Scientist: The target is a DUF1569 domain-containing protein from Acidobacteriota: MKSLFNPADRESLSHRLAALEPDAQRQWGKMDPAQMLKHCSIALGDLLGDRSVKQAFLGKLITPLIRGQIFGEKPFRRNSPTDPIYVVSDLQDFEAERTRLATLIDRVVQRGAAKTEGRVHPFFGRLSGDQWGRLIYKHFDHHLRQFGV

The starting binder is an antibody Fv, numbered sequentially along each chain: VH: DVQLQESGPSLVKPSQTLSLTCSVTGDSITNRSWSWIRKFPGNRLEYMGYVYNNGTTYYNPSLKSRISITRDTSKNQYYLDLNSVTTEDTATYYCANSRPKYWGQGTLVTVSA VL: DIVLTQSPATLSVTPGNSVSLSCRASQSIYAFLHWYQQKSHESPRLLIKAASIRLSGIPSRFSGSGSGTDFTLSINSVETEDFGMYFCQQHKYPPATFGGGTKLEIK

Folding the sequences together gives this model.
Amino acid sequence: MKSLFNPADRESLSHRLAALEPDAQRQWGKMDPAQMLKHCSIALGDLLGDRSVKQAFLGKLITPLIRGQIFGEKPFRRNSPTDPIYVVSDLQDFEAERTRLATLIDRVVQRGAAKTEGRVHPFFGRLSGDQWGRLIYKHFDHHLRQFGV
Amino acid sequence: DVQLQESGPSLVKPSQTLSLTCSVTGDSITNRSWSWIRKFPGNRLEYMGYVYNNGTTYYNPSLKSRISITRDTSKNQYYLDLNSVTTEDTATYYCANSRPKYWGQGTLVTVSA
Amino acid sequence: DIVLTQSPATLSVTPGNSVSLSCRASQSIYAFLHWYQQKSHESPRLLIKAASIRLSGIPSRFSGSGSGTDFTLSINSVETEDFGMYFCQQHKYPPATFGGGTKLEIK
Repeated sequence: MKSLFNPADRESLSHRLAALEPDAQRQWGKMDPAQMLKHCSIALGDLLGDRSVKQAFLGKLITPLIRGQIFGEKPFRRNSPTDPIYVVSDLQDFEAERTRLATLIDRVVQRGAAKTEGRVHPFFGRLSGDQWGRLIYKHFDHHLRQFGV
Repeated sequence: DVQLQESGPSLVKPSQTLSLTCSVTGDSITNRSWSWIRKFPGNRLEYMGYVYNNGTTYYNPSLKSRISITRDTSKNQYYLDLNSVTTEDTATYYCANSRPKYWGQGTLVTVSA
Repeated sequence: DIVLTQSPATLSVTPGNSVSLSCRASQSIYAFLHWYQQKSHESPRLLIKAASIRLSGIPSRFSGSGSGTDFTLSINSVETEDFGMYFCQQHKYPPATFGGGTKLEIK
């Protein structure tokens, strides 16, 4: 099972993120690379407590039905819906957002799975540290694939 | 193939503004992010800044108060303005895409009284 | 700013021999490193992106390795067209910065 907290998986994500170009062609969706980086940073900021987070009502209804898909080994499907609070449609600075995301990843890794234990995801609710590691990996994998990396 | 060509003065006096143009062919400048990079005597390279495909800019903090990078999408050109130059700004100036794969030929700009 | 230290400053080699060029970062930049070649009177050419990914059209004798703070560009069996300057560049922390370069010259 791949996870951000596994060093080899993290190394793989790092190489893919480093290969991302600011003008990379998207394979699906509407975000450009800078907007995608900001999108990912907002999600990590919620985990780190940068913003108040509670589980959305729709997430409470749906998460039990899709739990195996969310935390399983299969990648997320293309054009999967995202929480409206994570939609980024305005202009973003690619280099600033890449640096911010890389810094946030460092902070999450420094805390480790134990200190992410029990934190609340805005859609999926309270997650274990292991679930967070797997979810973050899948989320980054999804968006890296979105831009061919 | 994407090609870039710098144009502008080869000699600028101290305290004046250095203004360069990069002409891009082979792609629309709105499809990529574009940068200015300079190489000083002695082979030191400095990344000056860039303009993203969405029109926003990033400037090296060492140049922030003096640099402006703009573009004209109808001419498929982007520009460098560097204010208040000194002899220390003497360098070969390159236009390039971001994380540059495509580079212009470079143009030597000498700052001299 | 992230300082990239390239060594050696000059590397003399007989064509046909293999060489390694070093780039060391002042703090971890993971794999956010590019390698460029610049020959006399030419513009820089990107050889390797993301520490180890060779660009299309770059000969297979060029390879990159490393992550974190220590990076290596290897040239297996140097050819006469390979002589010139080689630069590393980091792009994790703005501003993007370049190393001081290694001059590869004929022995």

Where does it sit?

Colleague: It spans two helical stretches of the target and their adjoining loops, Glu11 to Asp23 and Leu91 to Val109. The light chain mostly covers the helices, while the heavy chain meets the loops and target Glu95. All structures and binding outcomes here are computed, with no experiment to confirm them.

Scientist: What does light-chain H91Y do?

Colleague: Predicted affinity rises sharply, and this variant becomes the template. Histidine rests against target Ala18 and Arg98, hydrogen-bonding to Arg98 through both side chain and backbone. Tyrosine keeps the Arg98 packing and backbone bond, but its side chain bonds to the Ala18 backbone. Its longer reach probably suits this spot. Elsewhere, heavy-chain Ser98 gains a bond to target Glu95, and heavy-chain Arg99 loses both a bond to target Leu20 and a like-charge encounter with Arg98.

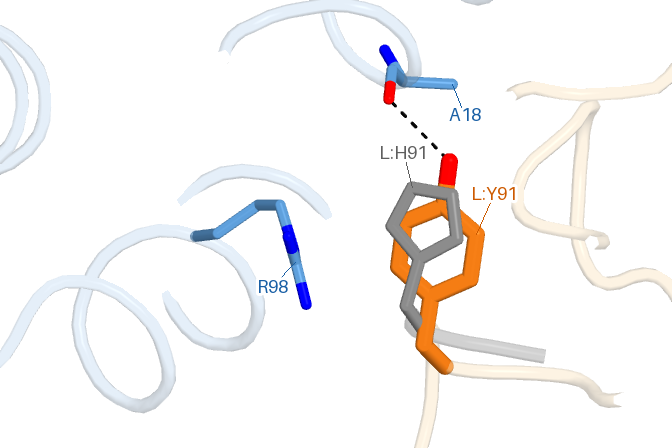
Light-chain H91Y, with the old side chain gray, the new one orange, and target Ala18 and Arg98 blue. These views use one predicted model apiece and draw its polar contacts as dashes; the text follows the consensus of the predictions, so the two can differ.

Scientist: And light-chain A50R?

Colleague: It comes out far behind the template in the prediction. Alanine's methyl lies against target Ala18 and Ala19, where a long, charged side chain may not fit. The variant cannot be placed reliably, so crowding remains an inference.

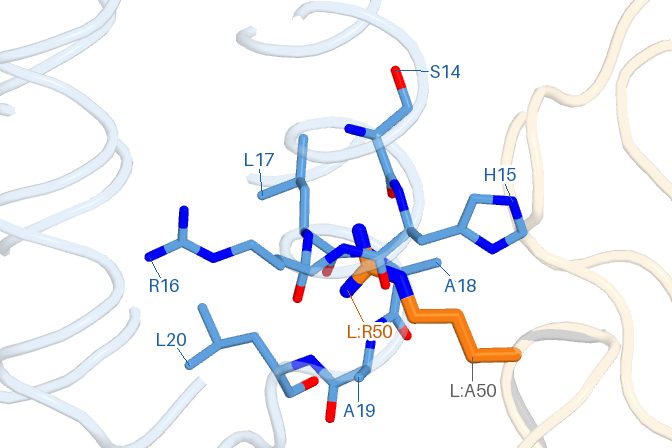
Light-chain A50R, overlaid on the template's pose, beside target Ser14 through Leu20.

Scientist: What about heavy-chain R32Y/T56I with light-chain F32V?

Colleague: That underperforms badly in silico. In the template, heavy-chain Arg32 forms a salt bridge with target Asp23, heavy-chain Thr56 grazes Asp93, and light-chain Phe32 covers target Leu17, Ala18 and Arg98. The new pose is uncertain. Losing the charge or the broad ring could hurt, but their effects cannot be separated.

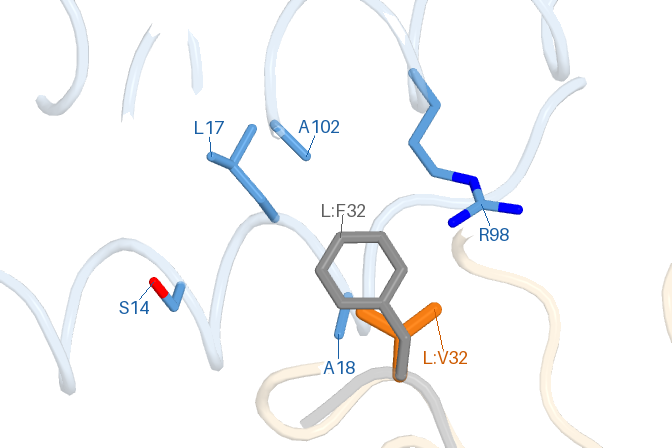
Light-chain F32V near target Leu17, Ala18 and Arg98.

Scientist: How does heavy-chain Y50G/R99K with light-chain A50G fare?

Colleague: Predicted affinity falls. Heavy-chain Tyr50 bonds to target Asp93 and lies against it and Glu95, whereas glycine holds no lasting contact. Lysine touches target Glu21 without arginine's salt bridge, and the light-chain glycine only skims target His15 and Ala18. All three replacements thin the interface, so any could contribute.

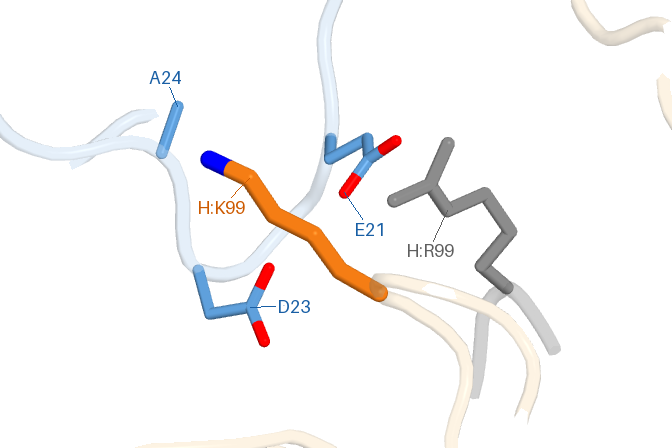
Heavy-chain R99K near target Glu21, Asp23 and Ala24, with the template overlaid on the variant's pose.

Scientist: What happens with heavy-chain Y52F and light-chain A31S/A96Y?

Colleague: The variant comes out ahead in the prediction and becomes the template. Light-chain Ala96 has no stable contact, but tyrosine reaches target Glu95 and Arg98, hydrogen-bonding to both. Heavy-chain Phe52 gives up a bond to the target Gln92 backbone and adds Leu91 to its packing against Gln92 and Asp93. Light-chain Ser31 touches target His15, as alanine does. The new tyrosine is a plausible contributor, though the three replacements arrive together.

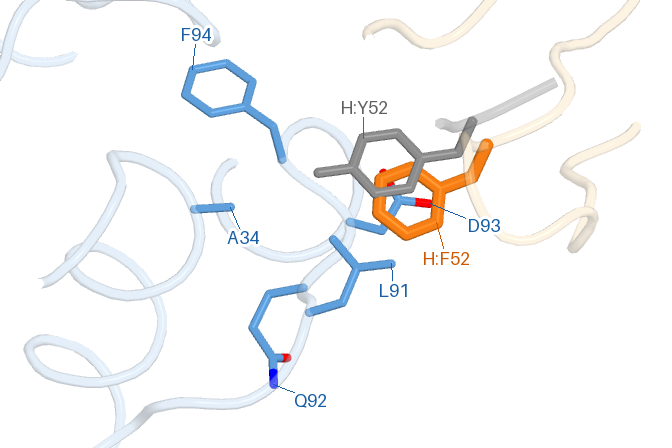
Heavy-chain Y52F beside target Leu91, Gln92, Asp93 and Phe94.

Scientist: And light-chain Y96H?

Colleague: Predicted affinity falls. Histidine keeps the bond to target Glu95 but loses the packing there and the bond to Arg98. This single replacement suggests that tyrosine's length and hydroxyl help it engage both charged residues.

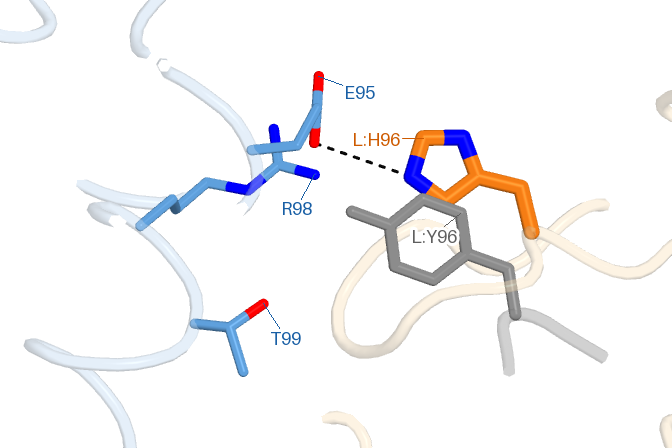
Light-chain Y96H with target Glu95, Arg98 and Thr99.

Scientist: What of heavy-chain Y50H with light-chain Y30S/Y91W?

Colleague: It lands far behind in the prediction. Heavy-chain His50 fails to hold target Asp93 and Glu95. Light-chain Tyr30 lies against target Ser14 and Ile105 and bonds to Asp106, while serine merely brushes Glu11 and Ser14. Tryptophan preserves the contacts with target Arg98 but lacks the Ala18 bond. Each tyrosine's reach may matter.

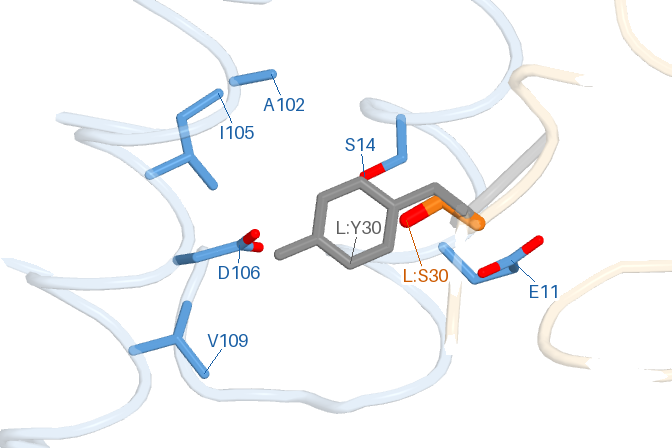
Light-chain Y30S near target Glu11, Ser14, Ile105 and Asp106.

Scientist: How about heavy-chain F52D with light-chain F32P/Y91L?

Colleague: Predicted affinity falls steeply. Aspartate puts a negative charge beside target Asp93 in place of a ring lying along that loop, which probably causes repulsion. Proline retains only target Ala18 from phenylalanine's partners. Leucine keeps the backbone bond to target Arg98, which needs no particular side chain, but loses the packing and the Ala18 bond.

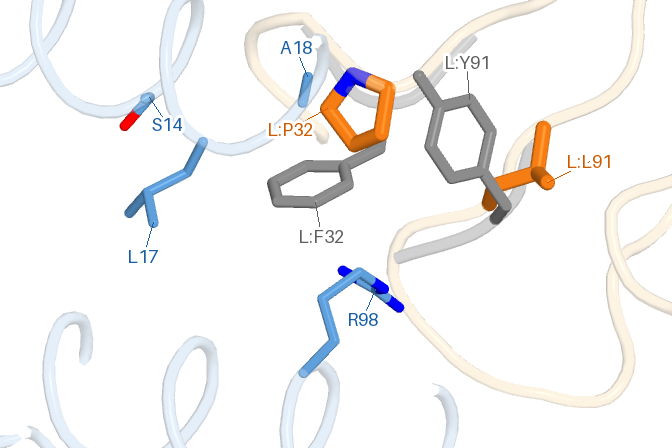
Light-chain F32P/Y91L with target Ser14, Leu17, Ala18 and Arg98.

Scientist: And heavy-chain S98R with light-chain A50S/Y91F?

Colleague: This underperforms by a wide margin in silico. Arginine turns serine's hydrogen bond with target Glu95 into a salt bridge, but heavy-chain Arg32 and Tyr50 lose their links to target Asp23 and Asp93. Light-chain Ser50 bonds to the target Ala18 backbone and leaves Ala19, while phenylalanine lacks the hydroxyl for tyrosine's Ala18 bond. The new polar contacts apparently cannot offset the losses.

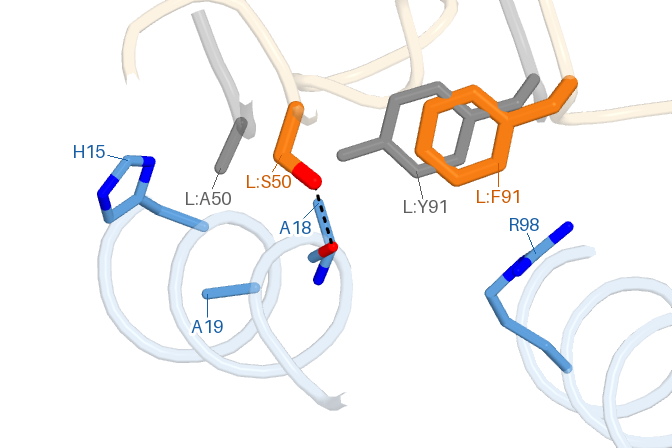
Light-chain A50S/Y91F beside target His15, Ala18, Ala19 and Arg98.

Scientist: What does heavy-chain Y50D with light-chain S52Q/Y91L give?

Colleague: A large fall in predicted affinity. Aspartate loses tyrosine's contacts with target Asp93 and Glu95, an acidic patch unlikely to welcome it. Glutamine touches target His15 without serine's hydrogen bond, and leucine again keeps only the backbone bond to target Arg98.

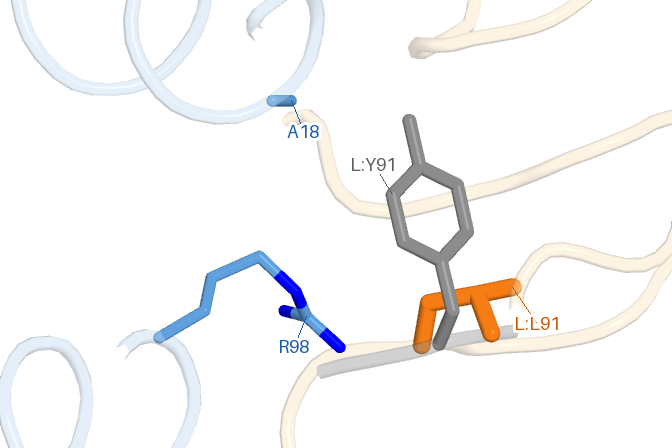
Light-chain Y91L with target Ala18 and Arg98.

Scientist: What about light-chain F32I/Y91F/P94V?

Colleague: The prediction puts it far behind. It removes the ring over target Leu17, Ala18 and Arg98, the hydroxyl that bonds to Ala18, and the proline against Thr99. No trustworthy pose emerges, so what the new side chains do is unknown.

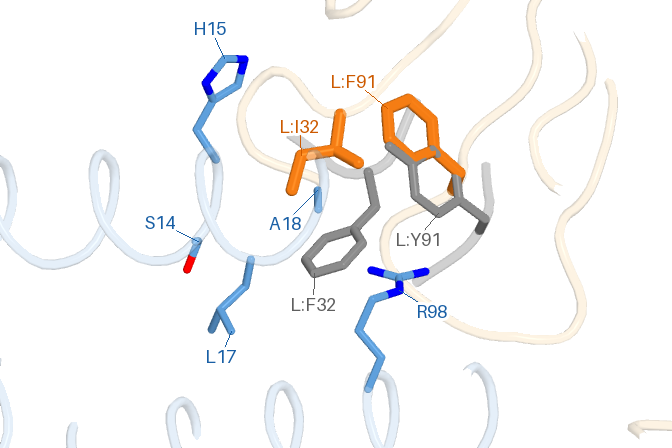
Light-chain F32I/Y91F near target Leu17, Ala18 and Arg98.

Scientist: And light-chain A50Q?

Colleague: Predicted affinity falls sharply. Glutamine still lies against target Ala18 and Ala19, and bonds to the His15 backbone, whereas alanine bonds to His15 through its own backbone. Light-chain Lys49 loses its bond to target Ala19, and light-chain Tyr30 its contact with Ile105. These changes hardly explain so large a drop, though extra bulk disturbing the fit would agree with the arginine result.

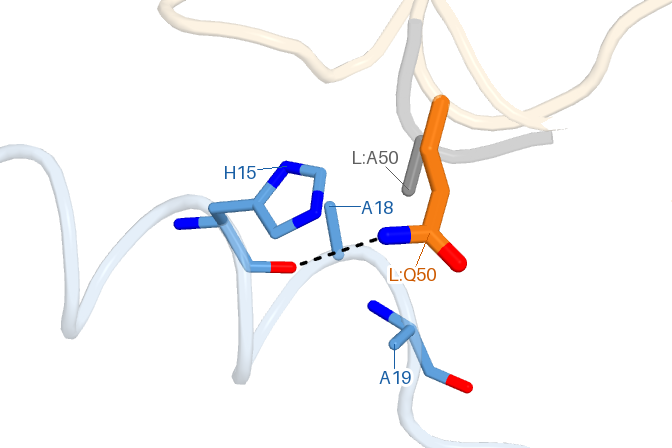
Light-chain A50Q beside target His15, Ala18 and Ala19.

Scientist: How does heavy-chain R32P/F52K with light-chain P94N do?

Colleague: It underperforms in silico. Proline touches target Pro22 but forfeits the Asp23 salt bridge. Lysine gains a bridge to target Asp93 while giving up the ring's contacts with Leu91 and Gln92, and asparagine scarcely reaches target Thr99. One salt bridge replaces another, seemingly at a cost in packing.

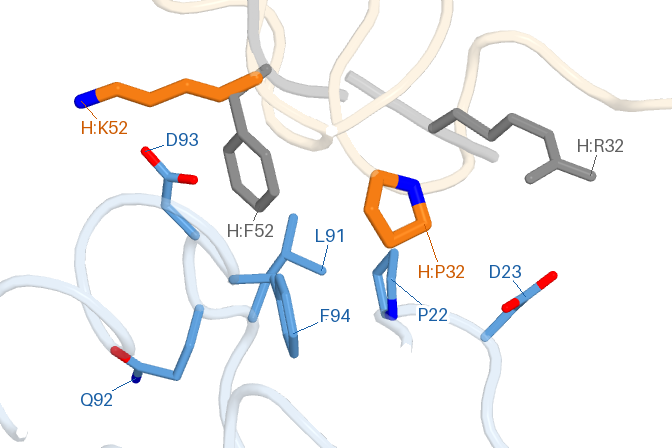
Heavy-chain R32P/F52K with target Pro22, Asp23 and Leu91 through Phe94.

Scientist: And heavy-chain S98L with light-chain S52H/I53N?

Colleague: It comes out behind in the prediction. Leucine touches target Glu95 but cannot make serine's hydrogen bond, and heavy-chain Tyr50 loses its hold on Asp93 and Glu95. At target His15, histidine keeps a bond and adds packing, while asparagine trades isoleucine's packing for a bond. The acidic patch may be the source of the loss, but this variant does not isolate it.

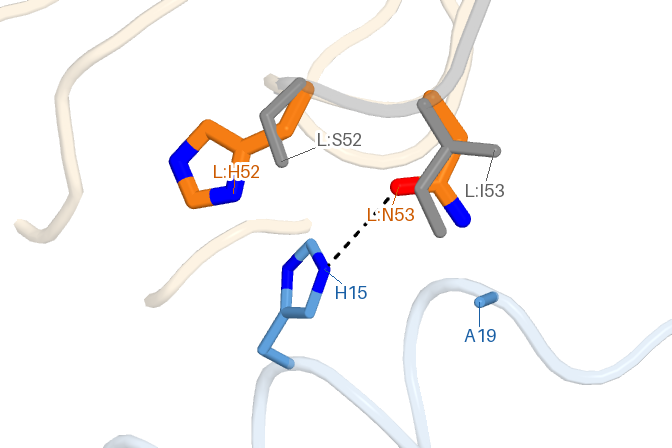
Light-chain S52H/I53N near target His15 and Ala19.

Scientist: Which design is best overall?

Colleague: The template carrying heavy-chain Y52F and light-chain A31S/H91Y/A96Y. Its predicted affinity is far above the starting binder's, and its interface is modelled with confidence: VH: DVQLQESGPSLVKPSQTLSLTCSVTGDSITNRSWSWIRKFPGNRLEYMGYVFNNGTTYYNPSLKSRISITRDTSKNQYYLDLNSVTTEDTATYYCANSRPKYWGQGTLVTVSA VL: DIVLTQSPATLSVTPGNSVSLSCRASQSIYSFLHWYQQKSHESPRLLIKAASIRLSGIPSRFSGSGSGTDFTLSINSVETEDFGMYFCQQYKYPPYTFGGGTKLEIK

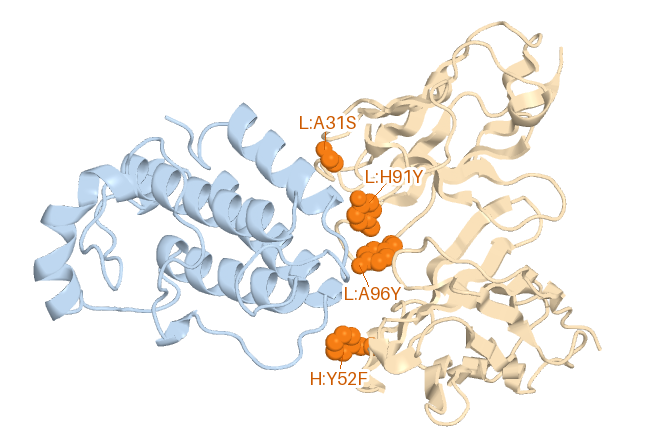
The whole final complex, with the target pale blue, the binder pale orange, and side chains that differ from the start as orange spheres.

Scientist: So what does this target want from a binder?

Colleague: The predictions most clearly favor three light-chain residues: Tyr91 spanning target Ala18 and Arg98, Tyr96 linking target Glu95 and Arg98, and a compact Ala50 against target Ala18 and Ala19.

Evidence from combined replacements is less direct. In the light chain, it favors aromatic Tyr30 and Phe32 on the helices and Pro94 against target Thr99. In the heavy chain, it favors Tyr50 and a small, polar Ser98 at the acidic patch, a ring at position 52 along the loop, and Arg32 and Arg99 opposite target Asp23 and Glu21.

The predictions argue against long side chains at light-chain position 50, negative charges near target Asp93 and Glu95, and giving up aromatic packing, even in exchange for a salt bridge.